User: The target is an NADP-dependent oxidoreductase domain-containing protein from Agaricomycotina, possibly just one domain of it: MPIHISVTLNTGAEMPTIGLGTWKSAPGEVGQAVAFALKEAGYRHIDTAYAYRNEKEVGQGIKDSGIPRNEIFLTTKLPNTHHGAVQAALDESLANLGTDYLDLCKDASGKADKSLDWLNAWKQMEKIYETQRDKVKAIGISNFSVEFLERLLKEAKVVPAVNQIELHPQVPAQLLS
The starting design is a 63-residue minibinder: SLEEYIRYIIYNPLFIQDEVTITIREDGKETIIVARRNDDGEVVATVRDQDGNEEIKIYPKPN

A model of the two together, with the target as the first chain:
């Protein structure tokens, strides 16, 4: 393995900065791409989402890679819902991915404007994190504006580990030269 | 460059923390970088190599 770069989250966990995003991958293609990235290309971070509709194939790719689950940083994003569906989405993502836990689970409600829905979704994430640490090792946010982040931090019991805008996989060698 | 990567991480809205710890592992060697912004907006980075040698680097804030 050539070079591995990680960032330490506020939980103490190391998150590899180079990860494979699974957006725009067609079903039937993503499993092979995930397996190749892990086994041949040295990736150790897979970044997917419930809404991409390919989590079953991502899970199969992880299995096919032969890389132990505990060596893989697995991120998914849960959909923005108003009515307590965060737990159900987590359960479905875990089942589809074929794993008992996520290294990082992100709240994707940052597209919401001034609605109270973002606060409700975050409170559900906080409850899951506080009561189900065996299933979710860190929680974060995705696509939050600075204004929403500031408001969240005033109300939040748990500080998000990251605020991530959707990213493409990074090229490792170029970053280190 | 290392400077460019540190700037990318510390100014990336992806990371909420005021201080960022970056670990680089290559060929069994580990480098630990602790970077923060100072009051002038400069990046102050402590770079520690595997042998415990430390270097403090100060990078100007982005344009």
């Amino acid at each position: 393995m050539p070079i591995h770069i990680s960032v330490t989250l506020n939980t103490g966990a190391e998150m590899p900065t180079i990860g494979l995003g699974t957006w725009k991958s067609a079903p039937g293609e993503v499993g092979q791409a995930v397996a190749f990235a892990l086994k041949e290309a040295g990736y150790r971070h897979i970044d997917t989402a419930y809404a991409y509709r390919n989590e079953k194939e991502v899970g199969q790719g992880i299995k096919d890679s032969g890389i132990p689950r505990n060596e893989i940083f697995l991120t998914t994003k849960l959909p923005n819902t108003h009515h307590g569906a965060v737990q159900a989405a987590l359960d479905e993502s875990l089942a589809n991915l074929g794993t008992d836990y996520l290294d990082l689970c992100k709240d994707a409600s940052g597209k919401a404007d001034k609605s109270l829905d973002w606060l409700n979704a975050w409170k559900q994430m906080e409850k899951i994190y506080e009561t189900q640490r065996d299933k979710v090792k860190a929680i974060g946010i995705s696509n939050f504006s600075v204004e929403f982040l500031e408001r969240l931090l005033k109300e939040a019991k748990v500080v998000p580990a990251v605020n991530q805008i959707e990213l493409h996989p990074q090229v490792p060698a170029q970053l280190l030269s | 460059s290392l400077e460019e990567y540190i700037r990318y991480i510390i100014y990336n809205p992806l990371f909420i923390q005021d201080e960022v710890t970056i670990t680089i592992r290559e060929d069994g060697k580990e480098t630990i970088i602790v970077a923060r912004r100072n009051d002038d907006g400069e990046v102050v980075a402590t770079v520690r190599d595997q042998d415990g040698n430390e270097e403090i680097k100060i990078y100007p804030k982005p344009n």
Where do they meet?

Advisor: The binder's first strand pairs with a target strand, with backbone hydrogen bonds from binder T21, T23 and R25 to target T8, S6 and H4. On the binder's first helix, Y5 hydrogen-bonds to target T17 and touches L175, L14 rests against target N163 and Q164, and I16 meets target L149, P160 and V162. All structures and binding effects here are computed, not measured, and may be mistaken.

User: Each mutant is built on the best design so far, the incumbent, and compared with it. What does F15→L do? This binder helix residue only grazes target V7.

Advisor: The mutant scores above the starting design and becomes the incumbent. L15 has no lasting contact with the target, so direct contacts do not explain the gain. A smaller side chain may simply be easier to accommodate.

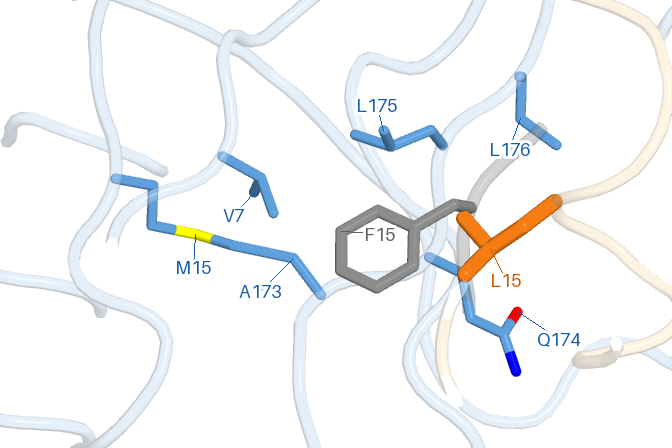
F15→L near target V7 and L175, with the old side chain gray, the new one orange and target residues blue. In every panel, a dashed line is a polar contact in that particular model; the text counts only contacts that most of the models share.

User: Binder E26, on the first strand, lies against target I3. What about E26→I?

Advisor: Predicted binding is weaker, so E26 stays. The mutant cannot be placed reliably on the target, which leaves the cause unclear.

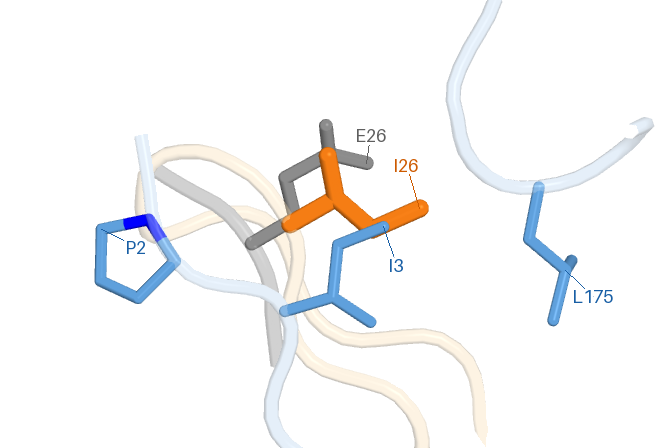
E26→I with target P2, I3 and L175.

User: And L15→Y, replacing the binder leucine that lacks a steady partner?

Advisor: It is inferior by the score, and L15 is kept. Tyrosine does pack against target V7, but an added contact need not help. Both aromatic residues trail leucine, suggesting that a bulky ring suits this spot poorly.

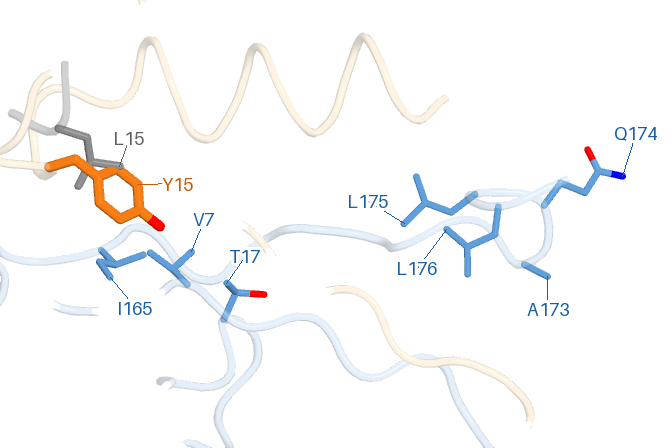
L15→Y with target V7, T17, I165 and L175.

User: What happens with Q17→H, in the loop after the binder's helix?

Advisor: Q17 reaches target T8 and N10 in the starting design but has no persistent contact in the incumbent. The mutant scores far above that incumbent and replaces it. H17 packs against target N10 and A161 and hydrogen-bonds to the backbone of P160 and A161. The binder also shifts: its N12 gains a hydrogen bond to the target's N163 backbone, while its I16 and I22 meet target L149 and V7, respectively. Histidine's ring can both pack and hydrogen-bond, which probably anchors the new pose.

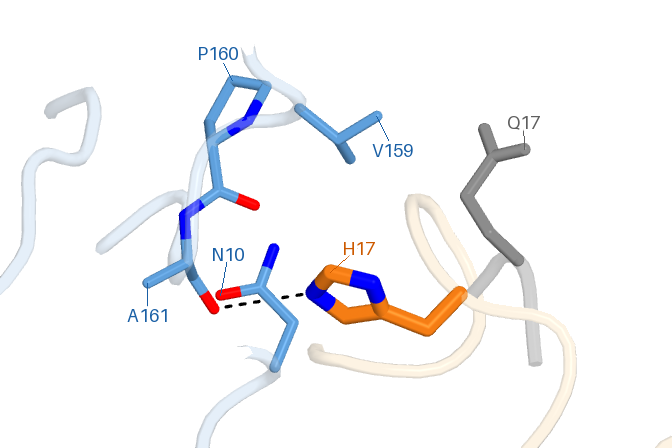
Q17→H with target N10, P160 and A161, the old binder laid onto the new pose.

User: Binder P62 sits in a loop with no regular target contact. Does P62→M matter?

Advisor: The score is essentially unchanged, and P62 remains. Methionine finds no steady partner either, as expected away from the interface.

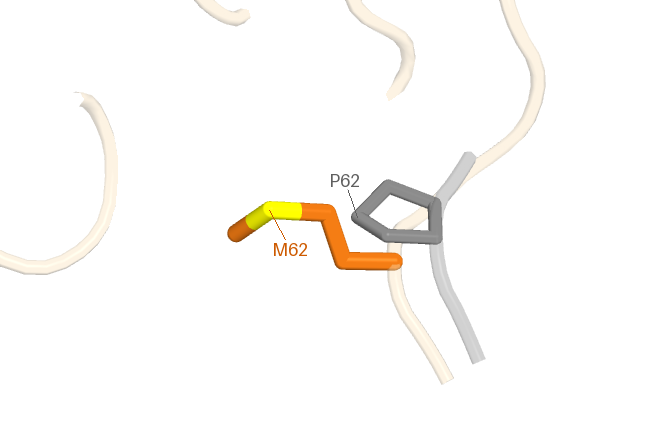
P62→M, with no target residue close enough to draw.

User: On the binder's strand, I24 packs against target I5. How does I24→F fare?

Advisor: Predicted binding is far weaker, so I24 is retained. No dependable pose emerges, though one possibility is that the ring is too large to fit beside the paired strands.

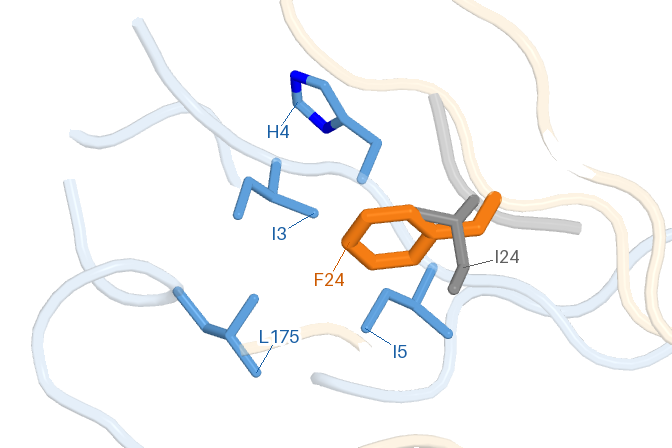
I24→F laid onto the earlier pose, with target I3, I5 and L175.

User: Binder N12 hydrogen-bonds from the helix to the backbone of target N163. What does N12→Q give?

Advisor: It scores about level with the incumbent and is not adopted. The longer amide loses that bond and only brushes target N163 and I165, so the bond appears dispensable.

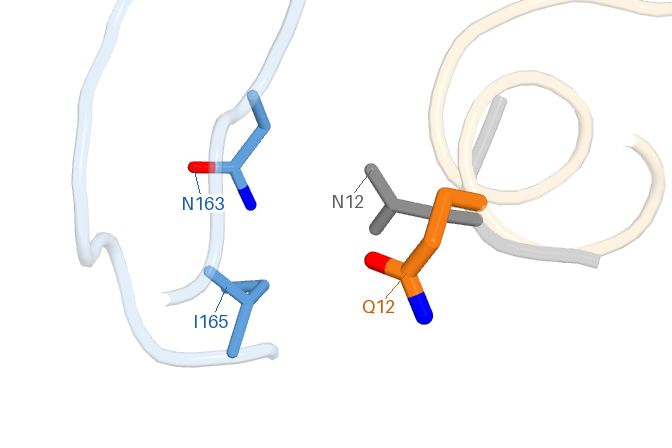
N12→Q beside target N163 and I165.

User: What if binder E26, which touches target I3, takes the substitution E26→Y?

Advisor: Predicted binding is much the same, and E26 stays. Tyrosine keeps the contact with target I3 and adds M1. The negative charge therefore seems unnecessary, and its loss is unlikely to explain the isoleucine result.

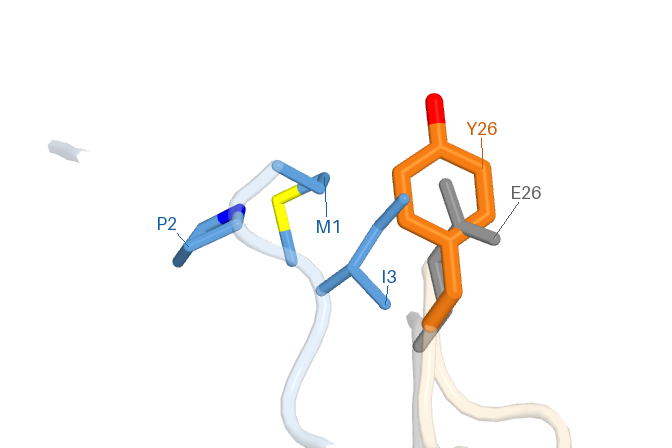
E26→Y with target M1, P2 and I3.

User: Binder T21 pairs its backbone with target T8 and also packs against it. What follows from T21→V?

Advisor: The mutant falls far below the incumbent in score and is set aside. It has no reliable pose to inspect. Valine is nearly threonine's shape, with a methyl replacing the hydroxyl, so the hydroxyl may matter, although the backbone pairing does not show why.

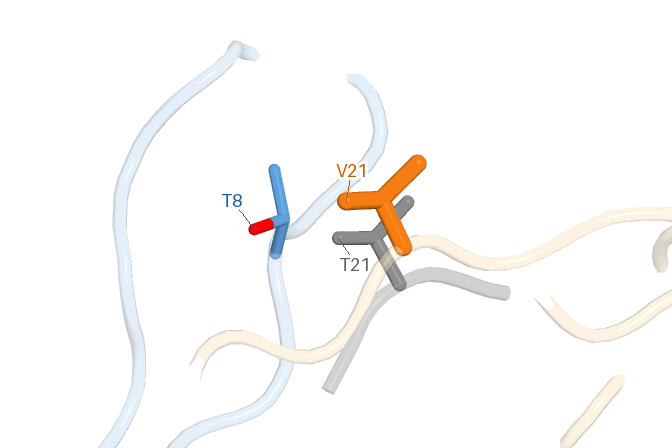
T21→V laid onto the earlier pose, beside target T8.

User: How about D27→N, where a binder loop touches target M1?

Advisor: The two score alike, so D27 is kept. Asparagine just skims target P2, suggesting that neither the charge nor the M1 contact contributes much.

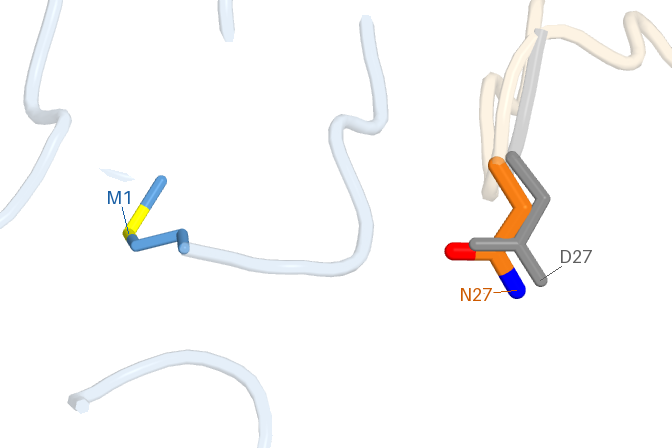
D27→N beside target M1.

User: Binder R25 pairs with the backbone of target H4 and forms a salt bridge with target E14. What does R25→K do?

Advisor: Predicted binding hardly moves, and R25 remains. Lysine preserves the backbone bond without the salt bridge, so that charge pair seems to add little.

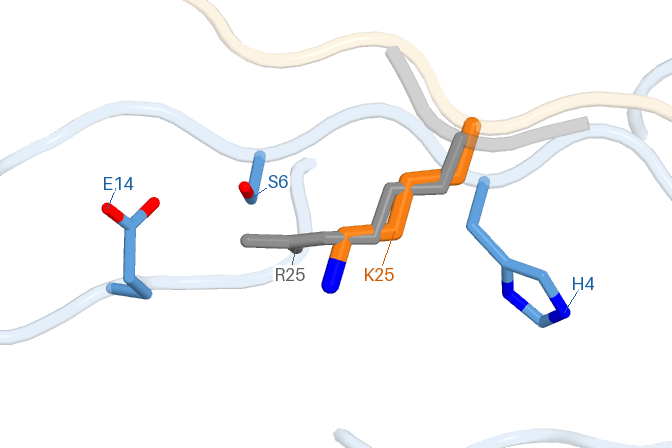
R25→K with target H4, S6 and E14.

User: In the binder's helix, I9 rests on target T17. What about I9→F?

Advisor: By the score it is far inferior, and I9 stays. F9 touches target T17 and P169, and binder E4, Y8 and I24 gain contacts with target P169, I165 and L176, respectively. However, binder Y5 loses its packing on target I5 and its hydrogen bond to T17, and binder N12 loses its bond to target N163. The larger ring probably changes how the helix sits, at a cost the new contacts cannot repay.

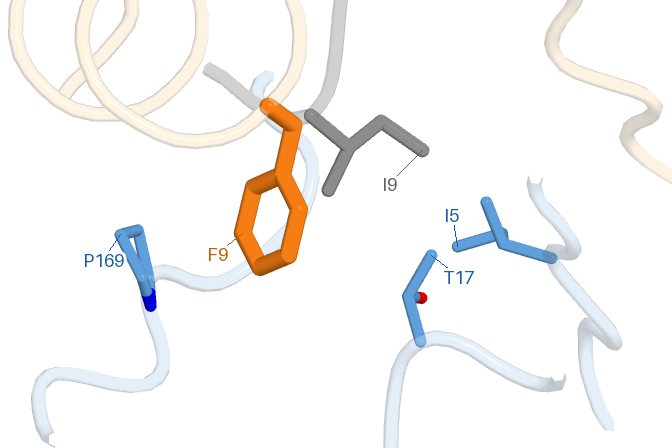
I9→F with target I5, T17 and P169.

User: How does I24→L compare, at the binder position facing target I5?

Advisor: It roughly ties with the incumbent, which keeps I24. Leucine contacts both target I3 and I5. Taken with the phenylalanine result, this suggests room for a different aliphatic shape but not for a large ring.

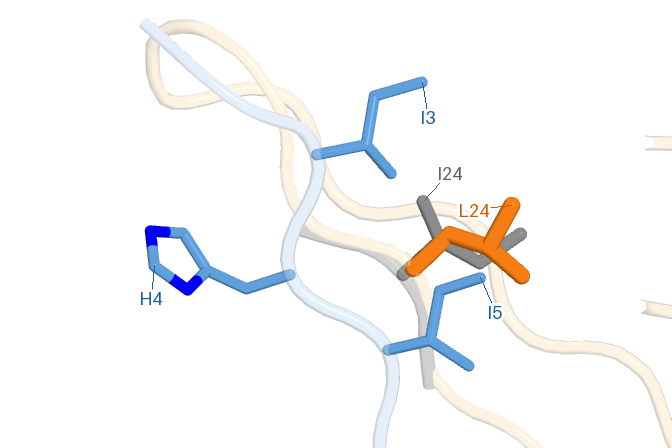
I24→L with target I3, H4 and I5.

User: Binder Y5 now packs against target I5, V171, P172 and L175 and hydrogen-bonds to T17. What is the effect of Y5→Q?

Advisor: This mutant scores below the incumbent, so Y5 is retained. Glutamine makes only glancing contact with target Q170. A flexible polar chain apparently cannot cover this nonpolar patch as the ring does.

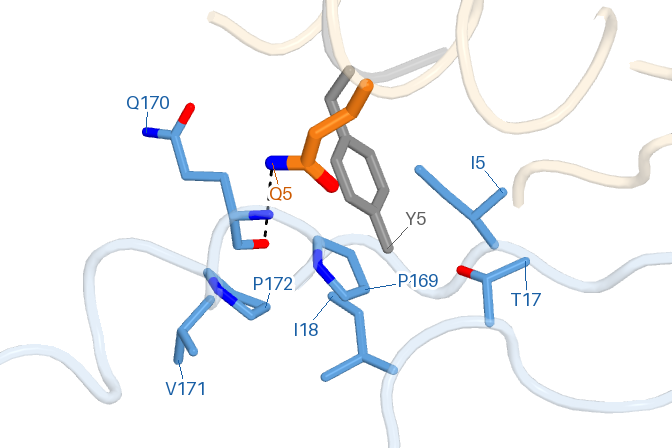
Y5→Q with target I5, T17, Q170 and P172.

User: Binder P13 lies in the helix without a stable target contact. And P13→N?

Advisor: Predicted binding is stronger, making this the incumbent. N13 only lightly touches target V7 and A161, and binder I22 loses its contact with V7, so contacts hardly account for the gain. Proline lacks the backbone NH used in helical hydrogen bonds, and replacing it may relieve strain.

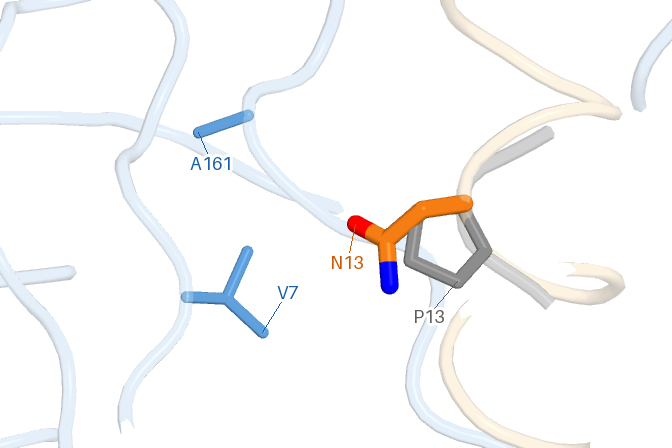
P13→N near target V7 and A161.

User: In this incumbent, binder Y5 touches target I5, I18, P172 and L175 and still bonds to T17. What does Y5→H do?

Advisor: It is inferior by the score and is not carried forward. Histidine hydrogen-bonds to target T17 and packs there, but loses tyrosine's wider contacts. Binder L2 gains target I3 and I5, and binder I9 gains target V7, while binder Y8 leaves target H168 and P169. The hydrogen bond alone seems insufficient.

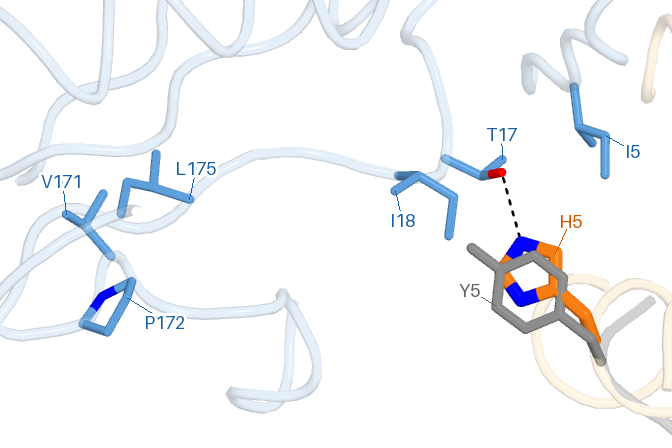
Y5→H with target I5, T17, I18, P172 and L175.

User: And Y5→L, starting from those same tyrosine contacts?

Advisor: Predicted binding weakens, so Y5 stays. Leucine scarcely reaches target I5 and L167, and binder Y8 trades target H168 and P169 for I165. Being nonpolar is apparently not enough either. Tyrosine probably suits the site by combining reach, a broad ring and a hydroxyl.

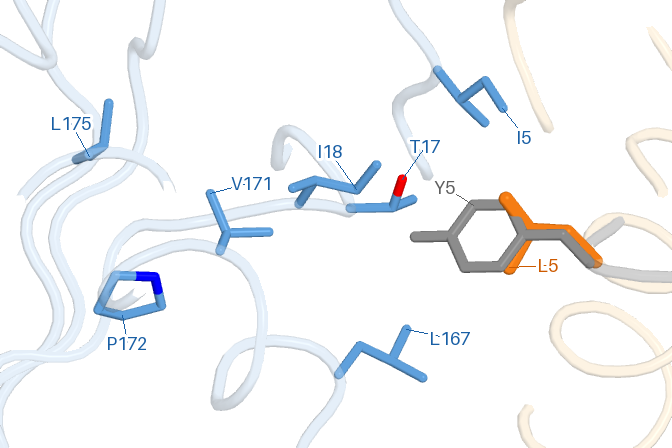
Y5→L with target I5, T17, L167 and L175.

User: Binder I6, also in the helix, sits against target I5. What comes of I6→F?

Advisor: It scores below the incumbent, and I6 is kept. F6 still contacts target I5, while binder L2 and L15 pick up target L175 and V146, respectively. The contacts do not explain the drop, though the extra bulk may nudge the helix into a less favorable position.

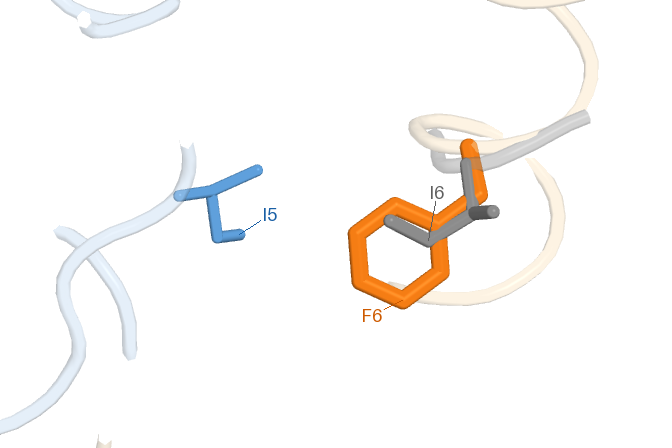
I6→F beside target I5.

User: Which design is best overall?

Advisor: The one carrying F15→L, Q17→H and P13→N: SLEEYIRYIIYNNLLIHDEVTITIREDGKETIIVARRNDDGEVVATVRDQDGNEEIKIYPKPN
It scores far above the starting design, and its interface is predicted with confidence.

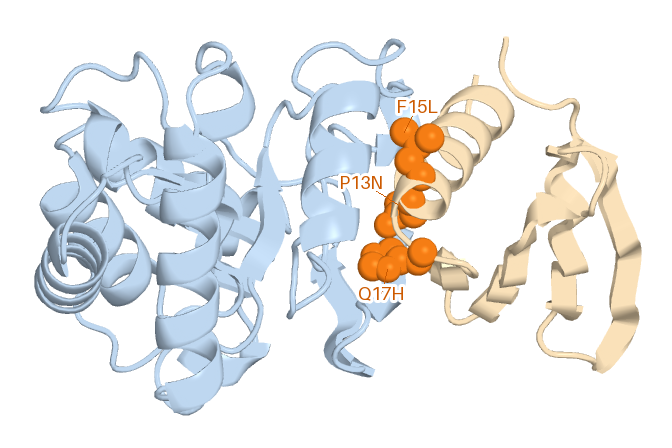
The final complex, with the target pale blue, the binder pale orange and the side chains that differ from the start as orange spheres.

User: What does this target want from a binder?

Advisor: The predictions favor a strand paired with target H4, S6 and T8, alongside a closely fitting helix. On the binder's strand, they favor threonine at 21 and isoleucine or leucine at 24, against target I5.

On the binder's helix, they favor tyrosine at 5, covering target I5, I18, P172 and L175 while hydrogen-bonding to T17, and isoleucine over phenylalanine at 6 and 9. Binder Y8 on target H168 and P169, and binder I16 on target L149, V162 and N163, also form part of the interface, though no substitution tests them. Asparagine at binder 13 and leucine at 15 help despite little direct contact. The largest predicted gain comes from histidine at binder 17, which bonds to the target backbone at P160 and A161.

Binder positions 12, 25, 27 and 62 tolerate the substitutions tried, and 26 accepts tyrosine but not isoleucine. The predictions argue against proline at 13, valine at 21, and glutamine, histidine or leucine at 5. They also disfavor large aromatic rings at 6, 9, 15 and 24, even where those rings bring new contacts.